Designing a minibinder for a bacterial cyclic nucleotide-binding protein

The target is a bacterial protein containing a cyclic nucleotide-binding domain, and the sequence used here may cover just one domain. The site spans helices near its N terminus and a neighbouring patch of strands and loops.

Target sequence: MTMNDRSPKMLDDALINTLGKVPLFAGLSRLQLIWLLSATSRVTVGANQLYFDEGESADSLYVFIGGEAVVEKRSNDGWQLLSTLKPGQTFGEMAIVDQLPRSARVRAVTNCLALNLKASRLESSPEVAAVIYRNIAAMQTMRLRAANEALSSRPR

Starting minibinder, 66 residues: MRYEYASDDIIASLRSSDSPYDADAVELIIDDNDRVVAAWLYNEETDEFTFLSEPEAREFERRLRQ

The predicted pose of the binder on its target:
């Protein structure tokens, strides 16, 4: 790594730009995004292995960077596909707020890369944490409204 | 696993070969057996990331070893 200072800076700048596009990080300045990147660690998961299983205790969230990965929930007939992750999407963020076990599993289909952010590391920057927790709360409010609308449309 | 940036010599070699990889920066994901199992490539001109997993990563590793 010692021969080209441009490559690490170039990759870091590109990751910072990517983080700036993540809805969960909306409202963070570039300096705050730089700090956020430094607070993450890279996590690679091999094909058909899990980032985490349904029911695991949780202390972190992830930002998906590359590969093919799916979110699945246990059903009577095996696993129900809930979504396919795309680069720049976050996953696992609900457990940071509600402190409940993982509500679904995240399985790599190919080798995958994600950034992991521990809740404890996030909380070491209260200003950044406040923005992120507000954004998570907004997402939860939107999901609750969608669920209430689905229930009100069901026959009695 | 460990993460290593490709040197300028490796990046220049990829560009000078008849290779589909056009990258200005490369980060390698290397397993405990020193095998490249994934890589991600950044092209400054297009501002795009390309993520290589198996089998693309094995082909990429082969080119790096030439």

Every structure and change in binding described here comes from a predictive model, so treat each as a plausible estimate rather than a measurement.

Each design makes swaps in the incumbent, the best binder so far. Target residues are marked as such, and all others belong to the binder. The starting design has no reliable placement on the target.

What does E54D do in a binder loop?

Prediction: It outperforms the start in silico. The binder now takes up a defined position, with D54 grazing target N111. Aspartate keeps the charge on a shorter side chain, though so faint a contact hardly explains the gain. E54D is kept.

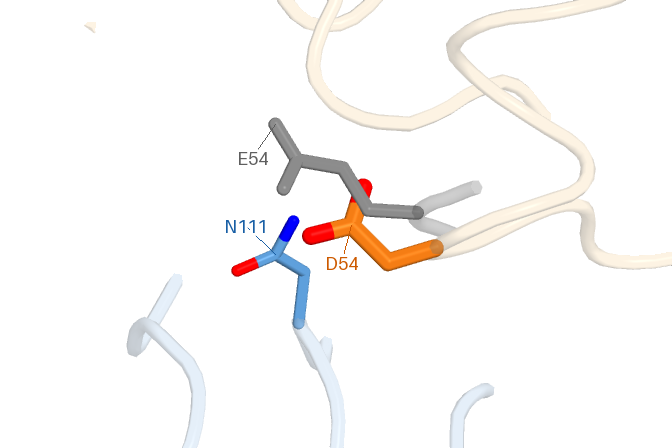
E54D beside target N111, with the old side chain gray, the new one orange and target residues blue. These views use one predicted model apiece and draw its polar contacts as dashes; the description keeps to bonds found in a majority of the models.

How does I29V, in the second strand, fare?

Prediction: Predicted affinity decreases sharply. I29 rests against target T44 and L113, whereas the valine design cannot be placed reliably. Losing a carbon here probably leaves the patch underfilled when nothing else changes.

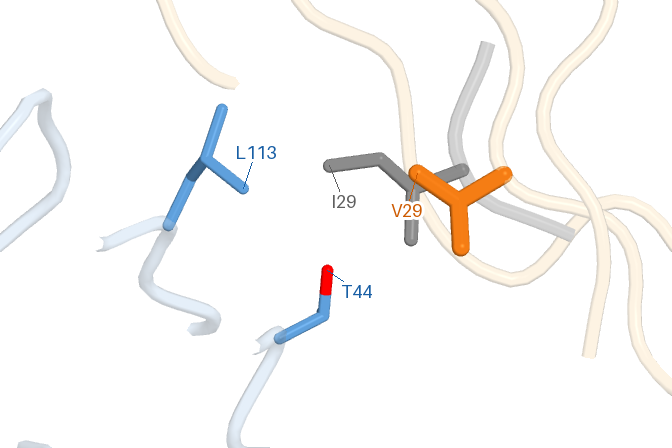
I29V with target T44 and L113.

What follows from Y3F+R63Y, in the first strand and second helix?

Prediction: Predicted binding is improved, and both swaps stay. Y3 lies against target R42 and T44 and hydrogen-bonds to the latter. F3 gives up the hydrogen bonding but keeps the packing and reaches target L113, which may suit a less polar ring. Elsewhere, the backbones of A6 and D8 gain hydrogen bonds to target S7 and D5, respectively. Position 63 makes no lasting contact, but the two swaps' contributions cannot be separated.

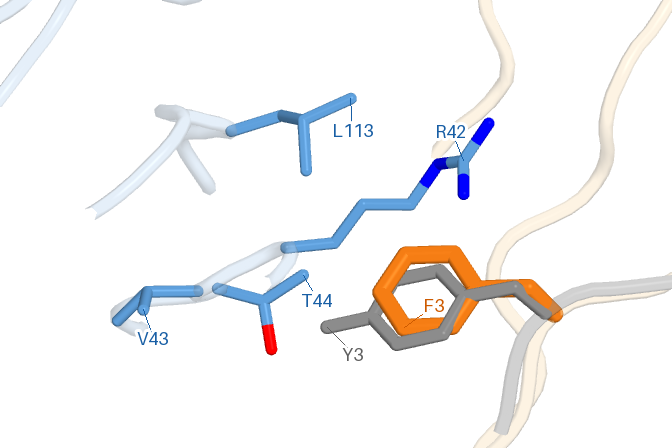
Y3F with target R42, V43, T44 and L113.

What about M1Y+Y5V+D8R, near the binder's N terminus?

Prediction: This design underperforms badly in silico, with no dependable complex. In the incumbent, M1 only brushes the target, Y5 nestles against target M1, S7, P8 and L11, and D8 hydrogen-bonds with target D5 and R6. Arginine would remove the like-charge pairing with target D5, but any benefit may be outweighed by losing the Y5 ring.

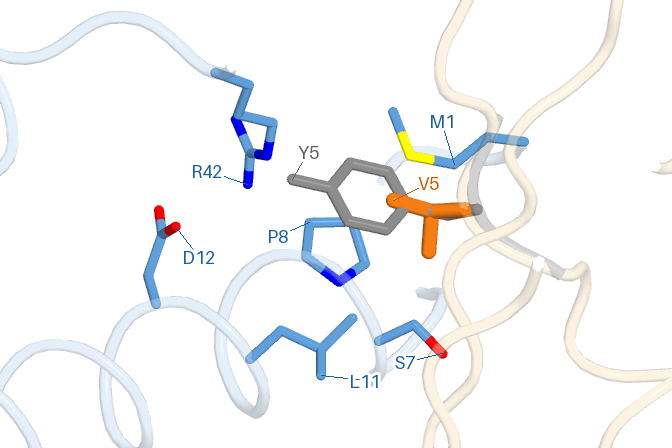
Y5V overlaid on the earlier pose, with target M1, S7, P8 and L11.

How does M1P+F49L compare?

Prediction: It is predicted to weaken binding greatly, and the binder's position becomes uncertain. F49, in the fourth strand, lies on A14 of a target helix, which leucine may cover less well. Since the binder's M1 has only glancing contacts, F49L is the likelier cause.

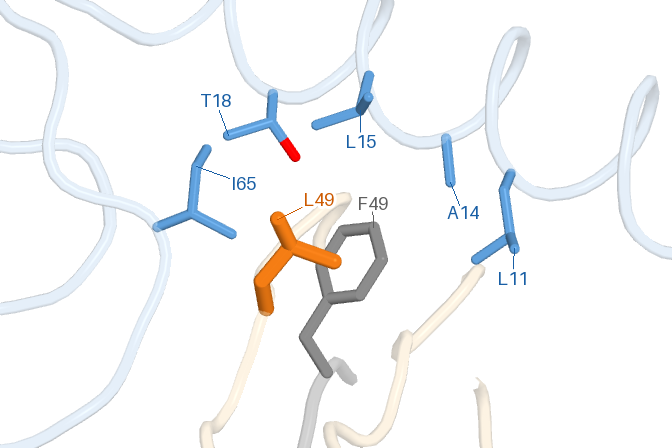
F49L overlaid on the earlier pose, with target L11, A14, L15 and T18.

What happens with A38I+F49L?

Prediction: Predicted binding is much reduced, again without a trustworthy placement. In the incumbent, A38 of the third strand just reaches target N111, and F49 covers target A14. Suspicion falls on the recurring F49L, although neither design tests it alone.

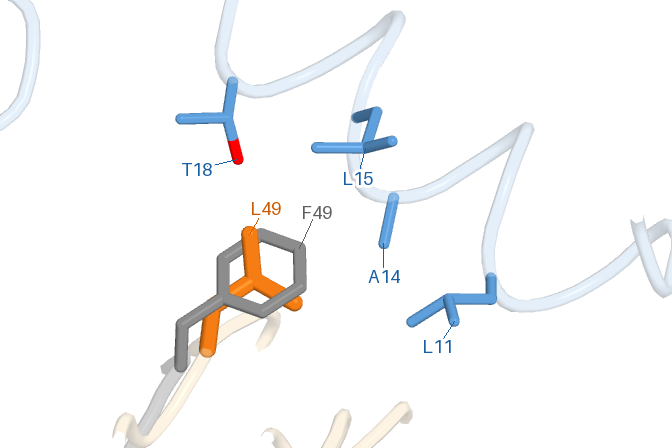
F49L with target L11, A14, L15 and T18.

Where does I29V+I30L+A38I lead?

Prediction: Predicted affinity increases, making this the incumbent. V29 holds on to target T44 but lets go of target L113. I38 packs against target N111 and C112, where alanine made little contact, and position 30 has no steady partner either way. The larger I38 may make up for the smaller V29 on the adjacent strand, which would explain why a swap that is costly alone is tolerated here.

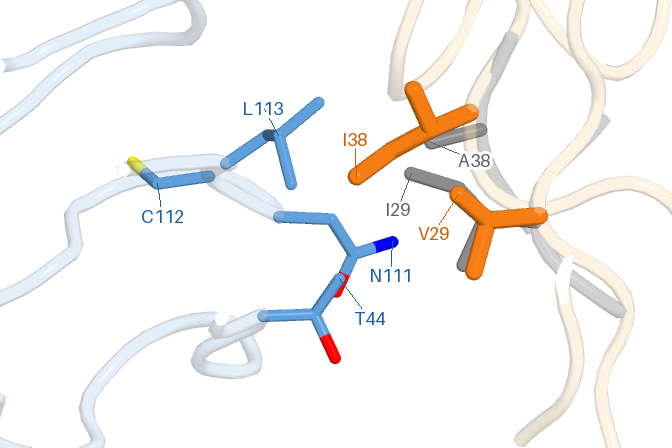
A38I and I29V with target T44, N111, C112 and L113.

What is the effect of the loop swap S53P?

Prediction: Predicted affinity falls steeply. S53 touches target N111 and hydrogen-bonds to its backbone, while P53 leans on target T110 instead. The backbone bond from V26 to target S7 also disappears. Proline has neither a hydroxyl nor a backbone NH, and its rigidity may shift the binder's fit.

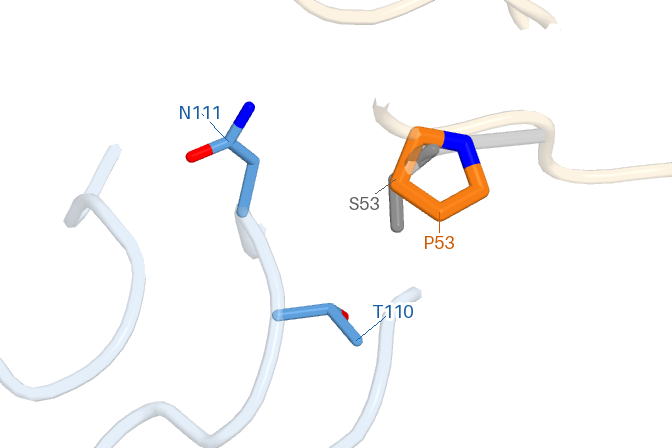
S53P with target T110 and N111.

How does I10Q+W40L, in the first helix and third strand, perform?

Prediction: It outperforms the incumbent in silico and replaces it. W40 contacts target L15, I65 and L113. Of these, L40 retains only target I65, but F49 now reaches target L15. A smaller hydrophobic residue may let its neighbours settle closer. Position 10 has no stable target contact, though an indirect contribution from I10Q remains possible.

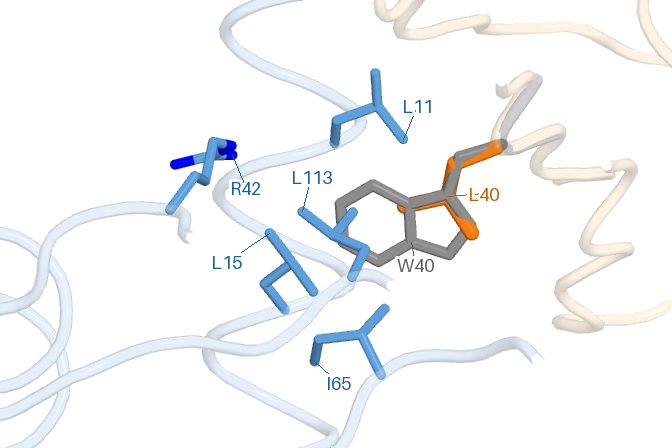
W40L with target L15, I65 and L113.

What comes of the strand swaps V29L+F49L+F51W?

Prediction: Together they are predicted to weaken binding substantially. L29 still meets target T44, and W51, like F51, covers target G66, G67, C112 and L113. However, L49 loses target L15, E27 loses its packing on target R42, and L40 moves from target I65 to target L11. This fits a need for phenylalanine at 49, without clearing the other swaps.

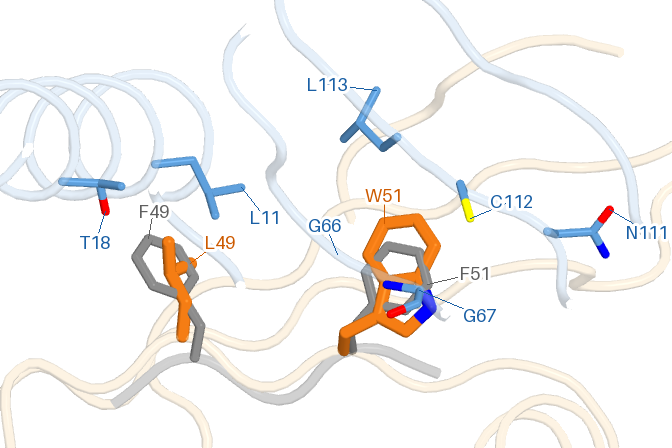
F51W and F49L with target L11, T18, G66, G67, C112 and L113.

What does Y5A do on its own?

Prediction: Predicted binding is severely reduced, and no convincing complex remains. Alanine cannot span the surface that tyrosine covers on target M1, S7, P8 and L11. This single swap suggests that the ring anchors the binder to the target's N-terminal segment.

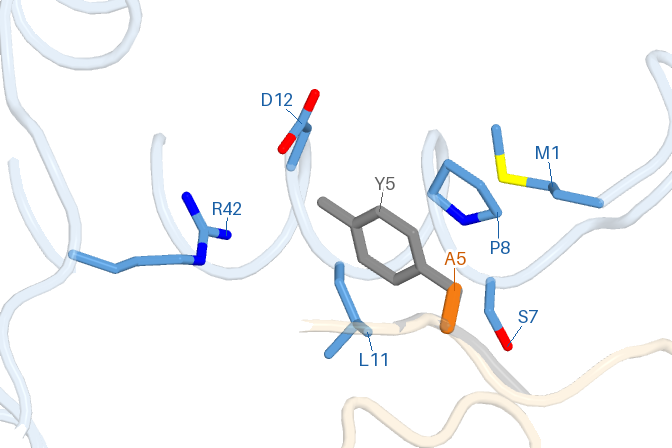
Y5A overlaid on the earlier pose, with target M1, S7, P8 and L11.

And A25Q+S53N?

Prediction: The pair underperforms in silico by a wide margin. A25, in the second strand, fits against target S7, M10 and L11, while S53 now only skims target T110 and N111. Neither replacement keeps a steady contact, the binder shifts, and Y5 loses much of its packing. Glutamine is plausibly too large for alanine's space.

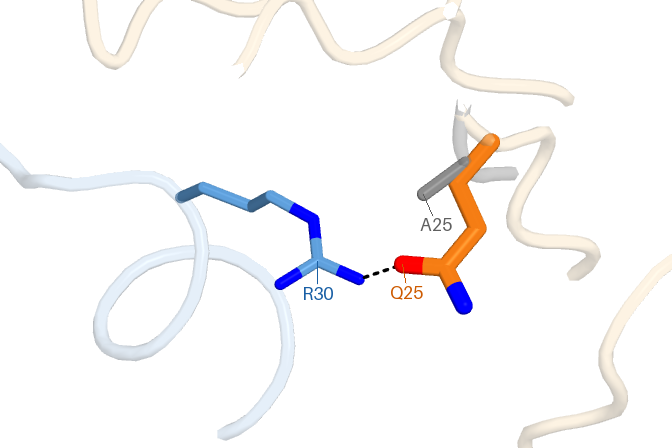
A25Q with target R30, the old binder overlaid on the new pose.

How does the interface respond to L40R+F51N+D54A?

Prediction: Predicted affinity decreases greatly. R40 stays on target I65 and adds a hydrogen bond to its backbone. N51 trades phenylalanine's broad packing for light touches on target I65, G66 and P87, and A54 loses the faint contact with target N111. F3 and Y5 also lose some packing. The new bond apparently cannot offset the lost nonpolar contact.

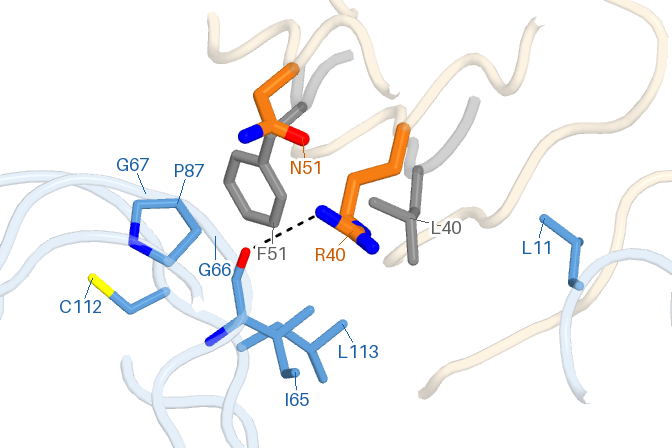
F51N and L40R with target I65, G66, G67, P87, C112 and L113.

What results from V26L+V37L+I38L, in the middle strands?

Prediction: Binding is predicted to weaken markedly, leaving the binder without a clear position. In the incumbent, V26 bonds through its backbone to target S7, V37 grazes target N111, and I38 sits on target T44, N111 and C112. Valine and isoleucine branch close to the backbone and favor strands, so leucine may disturb both the sheet and its fit.

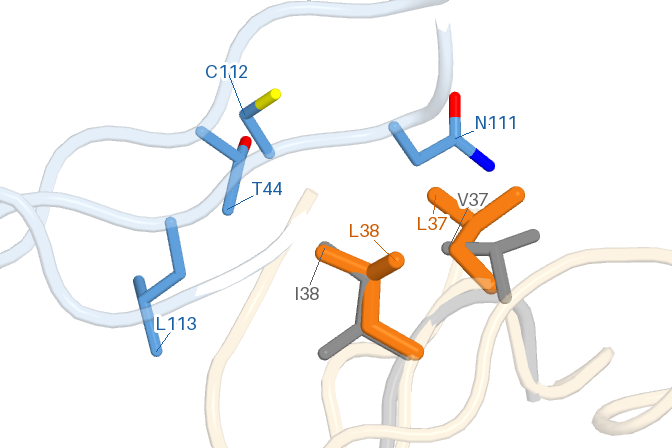
I38L and V37L overlaid on the earlier pose, with target T44, N111, C112 and L113.

What does M1P+S13N+R15K change?

Prediction: Predicted binding is improved, and all three swaps carry forward. P1 brushes target T44 much as methionine does, and helix positions 13 and 15 have no persistent target contact before or after. D8 gains packing on target R6 while F3 loses target L113. These contacts offer no clear explanation for the gain.

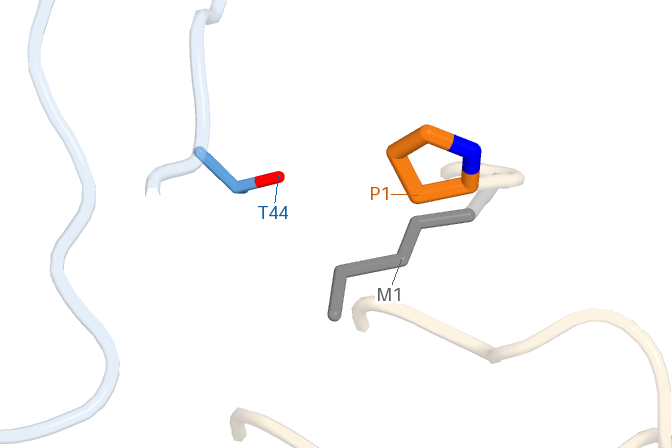
M1P with target T44.

How does V26E+E27R, in the second strand, turn out?

Prediction: It underperforms heavily in silico and cannot be docked with confidence. V26 supplies a backbone hydrogen bond to target S7, and E27 forms a salt bridge with target R42. Arginine at 27 would turn that attraction into repulsion, and glutamate at 26 may also unsettle the strand.

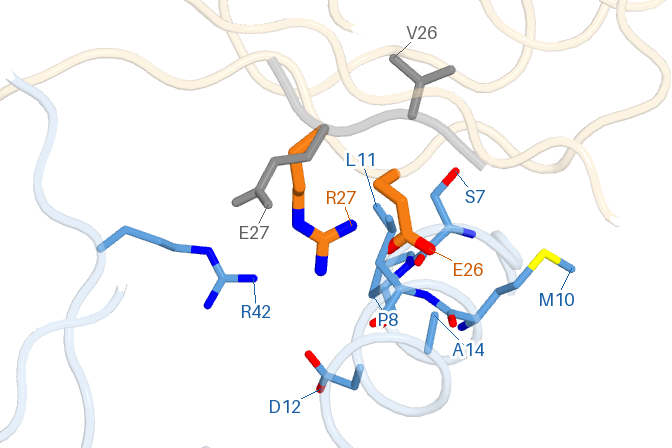
E27R and V26E overlaid on the earlier pose, with target S7, L11 and R42.

The best design overall combines M1P+Y3F+I10Q+S13N+R15K+I29V+I30L+A38I+W40L+E54D+R63Y. It far outperforms the start in silico, and its interface is predicted with confidence.

Final sequence: PRFEYASDDQIANLKSSDSPYDADAVELVLDDNDRVVIALLYNEETDEFTFLSDPEAREFERYLRQ

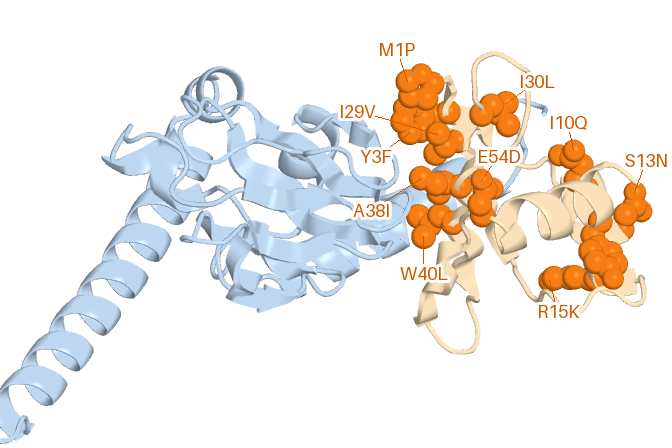
The final complex, with the target pale blue, the binder pale orange and side chains that differ from the start as orange spheres.

Against this target, the predictions favor a binder sheet with a largely hydrophobic face. Along the target's N-terminal helices, they favor a large ring at Y5, a small residue at A25, and phenylalanine at 49 over target A14 and L15. Of these, only Y5 is tested alone. D24 and Y42 add packing on target M10, though neither is varied.

Over the target's strands and loops, the favored arrangement puts F3 on target R42 and T44, the branched pair V29 and I38 around target T44, a medium-sized L40 on target I65, and aromatic F51 across target G66, G67, C112 and L113. Salt bridges join E27 to target R42 and E44 to target R6, while the backbones of A6, D8 and V26 hydrogen-bond to the target's N-terminal segment.

The predictions argue against removing the ring at 5, putting proline at 53, or shrinking 29 while 38 is still alanine. Less directly, because the swaps come in groups, they also disfavor leucine at 49, bulk at 25, polar residues at 40 and 51, charge reversal at 27, and leucine in place of the branched strand residues.